Substitutions in an antibody Fv modelled against TonB

The target is the energy transducer TonB from Hymenobacter, possibly a single domain of it: MRPHFTGGDAALISYMTKNMHYPDGARQLKVTGKVYIRFILSAAGRITDASVVRGPGGGLNEEALRLVWLMPPWQPGYQRGQAVRVVCTMPIEFQL

The starting Fv, numbered sequentially along each chain rather than by an antibody scheme: VH: EVQLVESGGGLVQPGGSLRLSCAASGFTFSSKLMSWVRQAPGKGLEWVSVIYSDGSTYYADSVKGRFTISRHNSKNTLYLQMNSLRAEDTAVYYCARGFILFDVWGQGTTVTVSS VL: DIVMTQSPSFLSASVGDRVTITCRASQGSGNIAAWYQQKPGKAPKLLIYANDRLQSGVPSRFSGSGSGTEFTLTISSLQPEDFATYYCQQWDVDYGTTFGQGTKLEIK

Structure prediction before any mutation:
Amino acid sequence: MRPHFTGGDAALISYMTKNMHYPDGARQLKVTGKVYIRFILSAAGRITDASVVRGPGGGLNEEALRLVWLMPPWQPGYQRGQAVRVVCTMPIEFQL
Amino acid sequence: EVQLVESGGGLVQPGGSLRLSCAASGFTFSSKLMSWVRQAPGKGLEWVSVIYSDGSTYYADSVKGRFTISRHNSKNTLYLQMNSLRAEDTAVYYCARGFILFDVWGQGTTVTVSS
Amino acid sequence: DIVMTQSPSFLSASVGDRVTITCRASQGSGNIAAWYQQKPGKAPKLLIYANDRLQSGVPSRFSGSGSGTEFTLTISSLQPEDFATYYCQQWDVDYGTTFGQGTKLEIK
């Protein structure tokens, strides 16, 4: 069973809307796009590691990392009825 | 086992230069943001500089123009070139993984700037 | 720049006590904070990240709370190995990283 953000996609969208800060420098230079973050969810659903796979820069990569680190615990992944550690990759999109 | 090991500290006169190195092991060095954080004797922690996985760099105002952070990803090594050193640069310099948070630290290398 | 002010600067306590250390950011989002423990002659060690998340390998007597501009670190029952200096740290996308001045926790 794949892990998922607690409350599903609607909750994830709400989390992003509430917590995202568009960096001032990126806004001035009109830098936009997707940041791809690779992260590890523990068996408790907590973020324990995060890194940027790719992104447009300009501060967006770092804001995406902040957003991932701040996430509440996810519903963990399960294998054979046991909660397991899972490696995930997620795009975080920044649009003006 | 994730490790960071600093070297290159020493005694230097004001106006002098030093180059610090940090050997990283146990993780994919090229994918991580890396920082230098310093601590003057008896004082608190001060962030100095960060280098991103794409090579972008940022500096604290106190060192901008004098210090240069760099990395050699194939050697798993972080560097800090320190020029025009001042007495207030005297500190233990830590290599640290991260910028938003620092989850791995080296044991530090001591830089003393004194006449 | 964001100034992080820790309170108290010095704390004297006994083994078994509950202690709380507070950090206030002067401005900014204040949305992400971390706490570090440093023993004499040693590098800092991450205790709490993302305001309230316990780092792996850190005892559960340590906890973090707060958001915005105010953050706390709590040790629920002080142990002999907890006597150290504690630092808060914040990150802001526009102002970067700053640390508090530290709180030295000593044996009463």

All structures and binding outcomes described here were predicted by computation, and none was measured in an assay.

1. Light Val93Ala, in CDR-L3, gave a predicted loss against the starting design, which remained the current lead. Valine had rested against target Pro23 and Glu63, whereas the alanine variant could not be placed reliably. Removing two methyl groups probably left too little side chain to reach those residues.

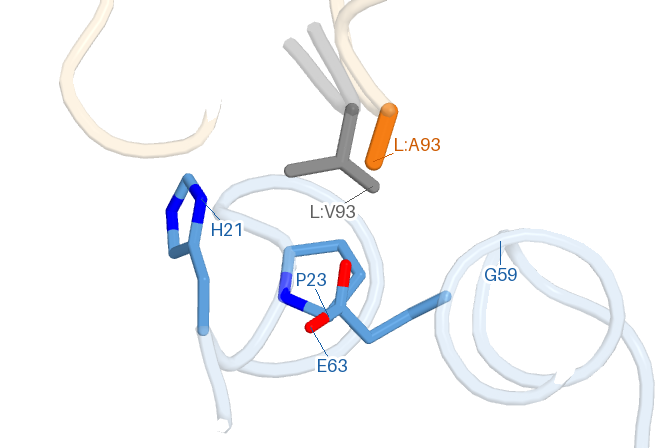
Light Val93Ala near target His21, Pro23, Gly59 and Glu63, with the old side chain in gray, the new one in orange and target residues in blue. Only one of the repeated predictions is pictured each time, with dashes for its possible hydrogen bonds; the text goes by what most predictions agree on, which may be fewer bonds.

2. With light Asp94Ser, one position along, predicted binding was weaker, and aspartate stayed. It had lain against target Asp24 and hydrogen-bonded to its backbone, despite their like charges. Serine removed that charge but left the binding geometry uncertain, so the hydrogen bond and packing may have been worth more than the repulsion cost.

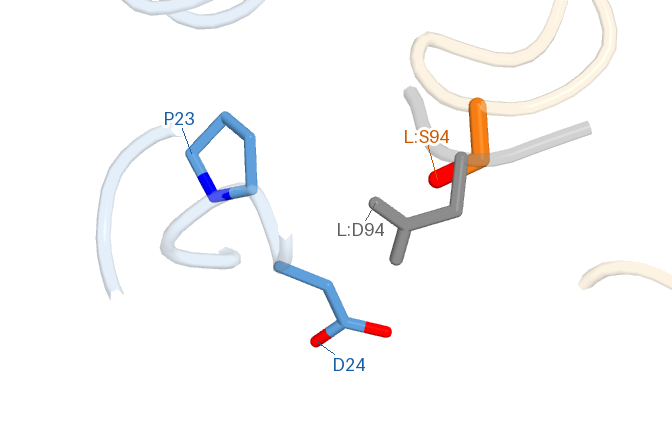
Light Asp94Ser beside target Pro23 and Asp24.

3. Light Val93Leu was inferior by the score and was dropped. The model offered no dependable arrangement to replace valine's contacts with target Pro23 and Glu63. Since both a smaller and a larger side chain had lost ground, the site seemed to suit valine's compact, β-branched shape.

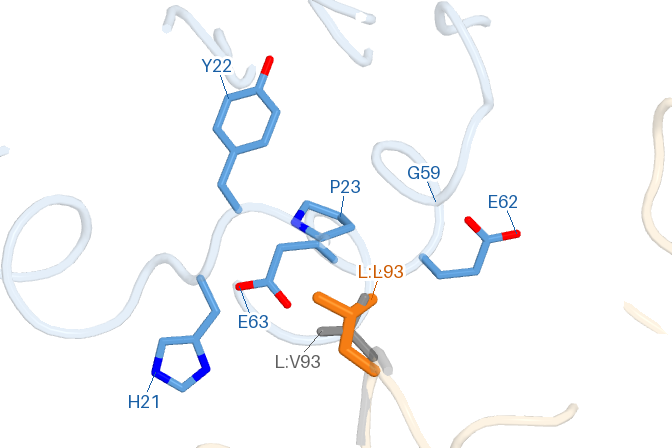
Light Val93Leu among target His21, Tyr22, Pro23, Gly59, Glu62 and Glu63.

4. Heavy Leu33His in CDR-H1 and heavy Leu101Phe in CDR-H3 together produced a large predicted gain, and this variant became the current lead. Position 33 stayed peripheral, trading a glancing contact with target Leu65 for one with Glu62. Phe101 lay against target Trp69 as leucine had, but offered the indole a broader, aromatic surface. Elsewhere, heavy Phe99 settled against target Glu62 and Leu65, and the light Gly30 backbone gained a hydrogen bond to target Arg66, while light Tyr49 lost its bond to the target Ile47 backbone. This variant alone could not divide the credit between the substitutions.

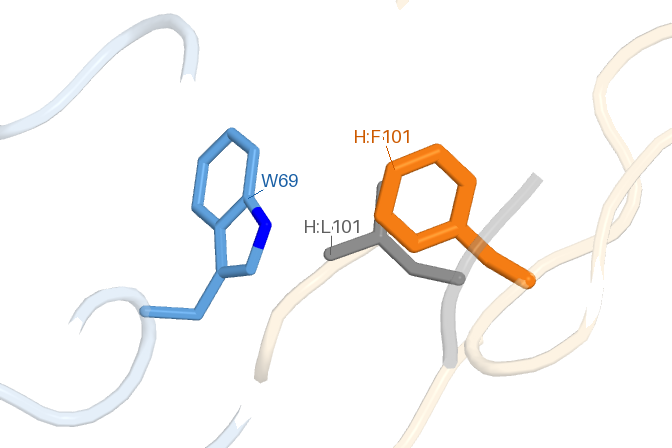
Heavy Leu101Phe next to target Trp69.

5. Predicted affinity fell with heavy Phe99Tyr, in CDR-H3, so phenylalanine was kept. Its ring had covered target Glu62 and Leu65, but tyrosine made no persistent contact. A new hydrogen bond from heavy His33 to target Glu62 and new packing between light Arg53 and target Trp69 did not compensate. The added hydroxyl may have been hard to accommodate there.

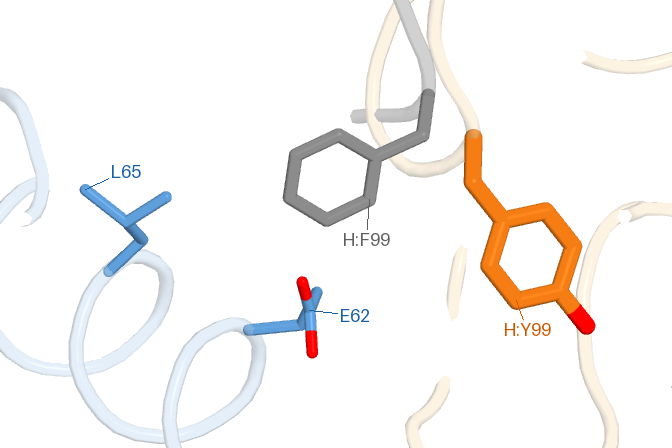
Heavy Phe99Tyr with target Glu62 and Leu65.

6. Heavy Ile100Thr, also in CDR-H3, was expected to be a weaker binder and was set aside. Isoleucine had leaned on target Leu65, and threonine held no stable contact. Although also β-branched, threonine is shorter and more polar, which probably made it a poor partner for a leucine.

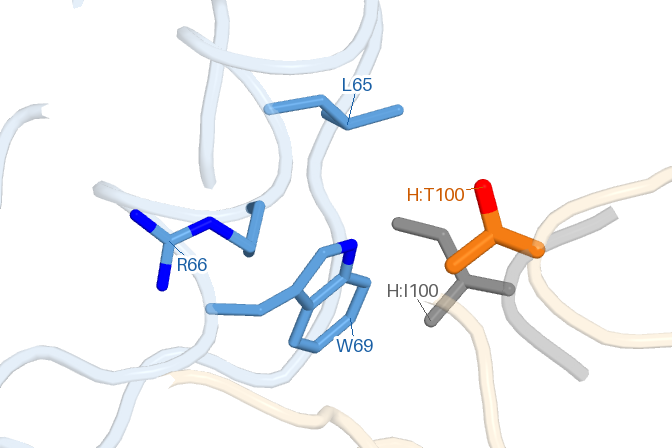
Heavy Ile100Thr facing target Leu65, Arg66 and Trp69.

7. Light Ile32Glu, in CDR-L1, brought a large predicted loss, leaving the current lead unchanged. Isoleucine had nestled against target Arg66, Trp69 and Leu70; with glutamate, the complex could not be modelled with confidence. An acid might seem a natural partner for the arginine, but the patch is largely nonpolar, and burying a carboxylate there was probably costly.

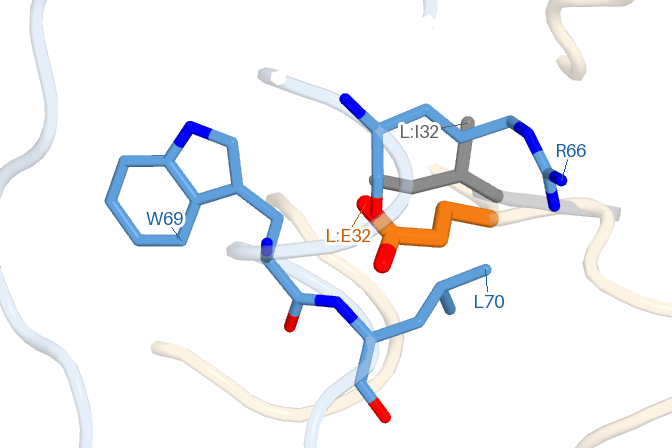
Light Ile32Glu, with the variant overlaid on the earlier design's pose, near target Arg66, Trp69 and Leu70.

8. Predicted binding was far weaker after the reversion heavy Phe101Leu, which was rejected. Phenylalanine had sat against target Trp69, and the leucine variant had no well-defined placement. Because heavy His33 was still present, this showed that the current lead depended on Phe101, plausibly through aromatic packing. Whether His33 helped remained open.

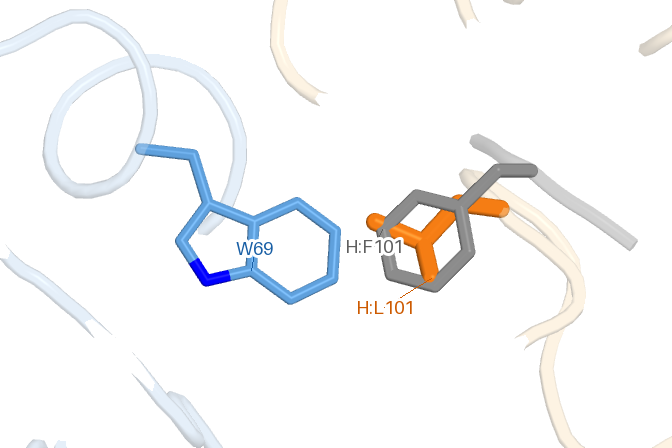
Heavy Phe101Leu beside target Trp69.

9. With heavy Ile100Gly, predicted affinity fell sharply, and isoleucine again stayed. Its contact with target Leu65 disappeared, and nothing lasting replaced it. The loss exceeded that with threonine, consistent with a need for nonpolar bulk, though glycine may also have loosened the loop.

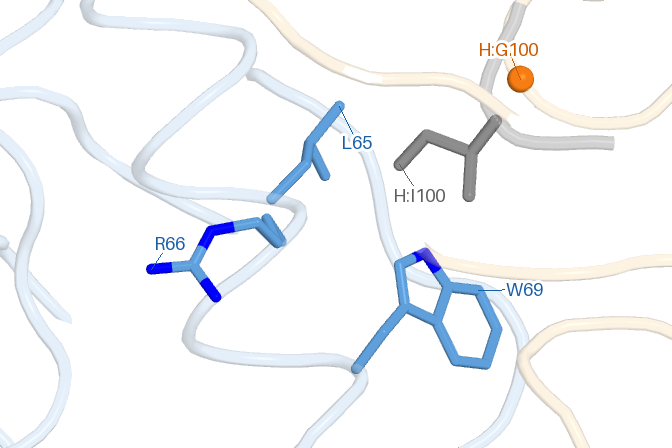
Heavy Ile100Gly opposite target Leu65, Arg66 and Trp69.

10. Heavy Phe101Tyr left predicted binding essentially unchanged, and the current lead kept phenylalanine. Both rings lay against target Trp69. The aromatic ring appeared to be what mattered, with the hydroxyl tolerated here as it had not been at heavy position 99.

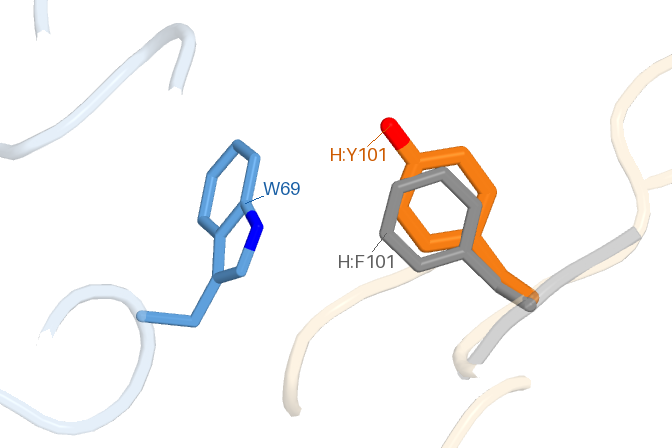
Heavy Phe101Tyr alongside target Trp69.

11. Heavy Ile100Leu was superior by the score and took over as the current lead. Where isoleucine had reached only target Leu65, leucine also met Arg66 and Trp69, although light Ile32 gave up its own contact with that tryptophan. The two isomers have the same volume, so the advantage probably came from shape, with leucine's more distal branch extending nonpolar surface further along the target helix.

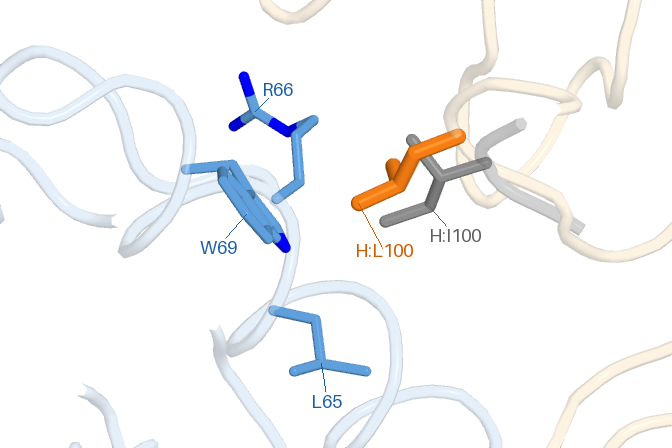
Heavy Ile100Leu against target Leu65, Arg66 and Trp69.

12. The pairing of light Gly30Ile in CDR-L1 with light Asp94Phe in CDR-L3 was expected to be a much weaker binder, and neither was retained. Position 30 kept its backbone hydrogen bond to target Arg66. Phe94 spread across target His21 and Tyr22 as well as Pro23 and Asp24, which aspartate had already touched. It removed the like-charge pairing but lost the hydrogen bond to the Asp24 backbone. Light Val93 gained contacts with target His21 and Glu63, while light Arg53 lost a hydrogen bond to the target Met71 backbone. The extra packing was evidently not enough. Losing aspartate's hydrogen bond would fit the serine result, but neither substitution was tested alone.

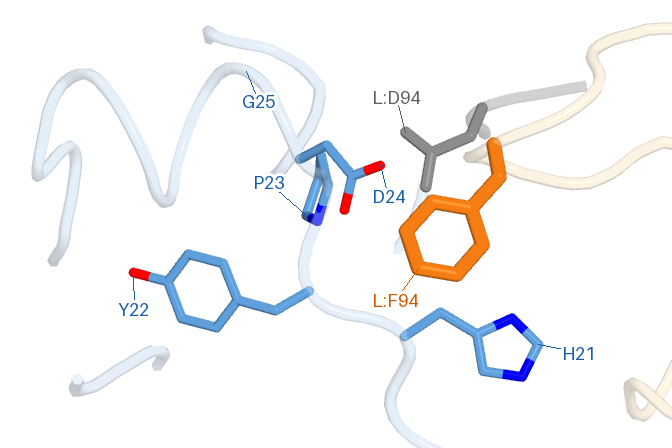
Light Asp94Phe along the target stretch from His21 to Gly25.

13. Light Trp91Tyr, in CDR-L3, led to a predicted loss and was discarded. Tryptophan had spanned target Glu62 and Arg66, whereas tyrosine only grazed Glu62. Heavy Leu100 also lost contact with target Leu65, and light Arg53 swapped a hydrogen bond to the target backbone at Ile47 for one at Leu70. The larger indole was probably needed to bridge two residues a helical turn apart.

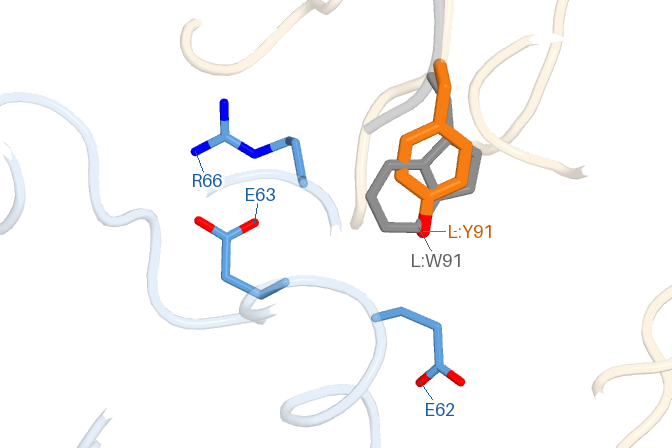
Light Trp91Tyr near target Glu62, Glu63 and Arg66.

14. Predicted affinity rose with light Asn31His, in CDR-L1, making this variant the current lead. Asparagine had only brushed target Leu70, and histidine brushed both Leu70 and Arg66. Such marginal contacts did not explain the gain.

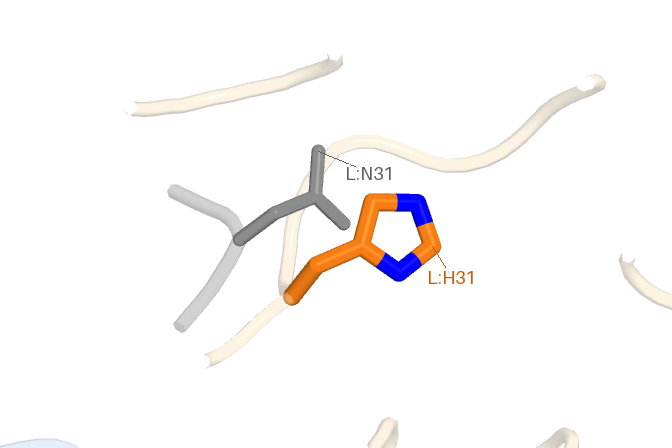
Light Asn31His, with no target residue close enough to be drawn.

15. Light Gly30Lys, at the adjacent position, gave a predicted gain and was carried forward. Glycine had offered a backbone hydrogen bond to target Arg66. Lysine instead hydrogen-bonded to the backbone of target Lys18 and lay along Asn19 and His21. Heavy Asp54 no longer sat near the like charge of target Glu62, and light Arg53 lost a hydrogen bond to the target Trp69 backbone. The long side chain probably helped by extending the interface, with its methylenes packing and its amine serving as a donor.

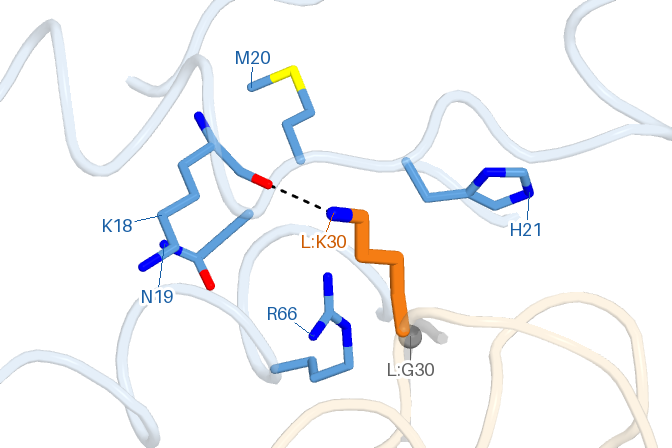
Light Gly30Lys with target Lys18, Asn19, Met20, His21 and Arg66.

The best design carried heavy Leu33His, Ile100Leu and Leu101Phe with light Gly30Lys and Asn31His. Its interface was modelled with confidence, and its predicted binding was far stronger than that of the starting Fv.

Final sequence: VH: EVQLVESGGGLVQPGGSLRLSCAASGFTFSSKHMSWVRQAPGKGLEWVSVIYSDGSTYYADSVKGRFTISRHNSKNTLYLQMNSLRAEDTAVYYCARGFLFFDVWGQGTTVTVSS VL: DIVMTQSPSFLSASVGDRVTITCRASQGSKHIAAWYQQKPGKAPKLLIYANDRLQSGVPSRFSGSGSGTEFTLTISSLQPEDFATYYCQQWDVDYGTTFGQGTKLEIK

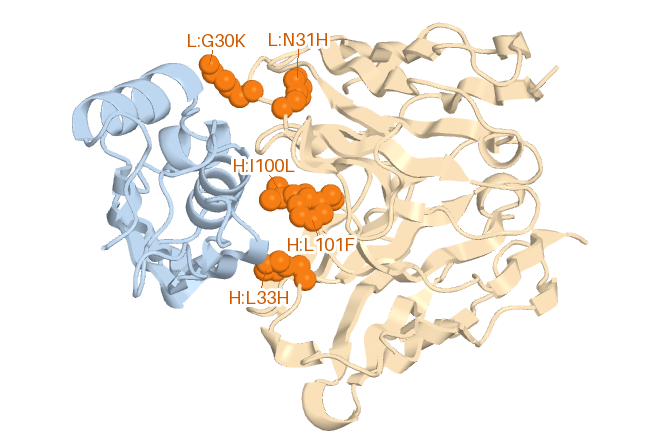
The final complex, with the target in pale blue, the binder in pale orange and side chains that differ from the start as orange spheres.

Overall, the predictions favored close nonpolar and aromatic coverage of the target helix bearing Glu62, Leu65, Arg66, Trp69 and Leu70. In the heavy chain, that meant phenylalanine at 99, leucine at 100 and an aromatic ring, phenylalanine or tyrosine, at 101 against target Trp69. In the light chain, it meant nonpolar isoleucine at 32 and the full indole of Trp91. Heavy Tyr52 and light Tyr49, Ala50, Asn51 and Arg53 also made contacts but were never varied.

Along target Lys18 to Asp24, the predictions favored compact valine at light 93 and side chains that hydrogen-bond to the target backbone: lysine at light 30 and aspartate at light 94, despite the nearby like charge. Histidine at light 31 was preferred for reasons that remained unclear. The predictions argued against an acid at light 32, a hydroxyl on heavy Phe99, a small or polar residue at heavy 100, leucine at heavy 101, a smaller ring at light 91, and either shrinking or enlarging light Val93.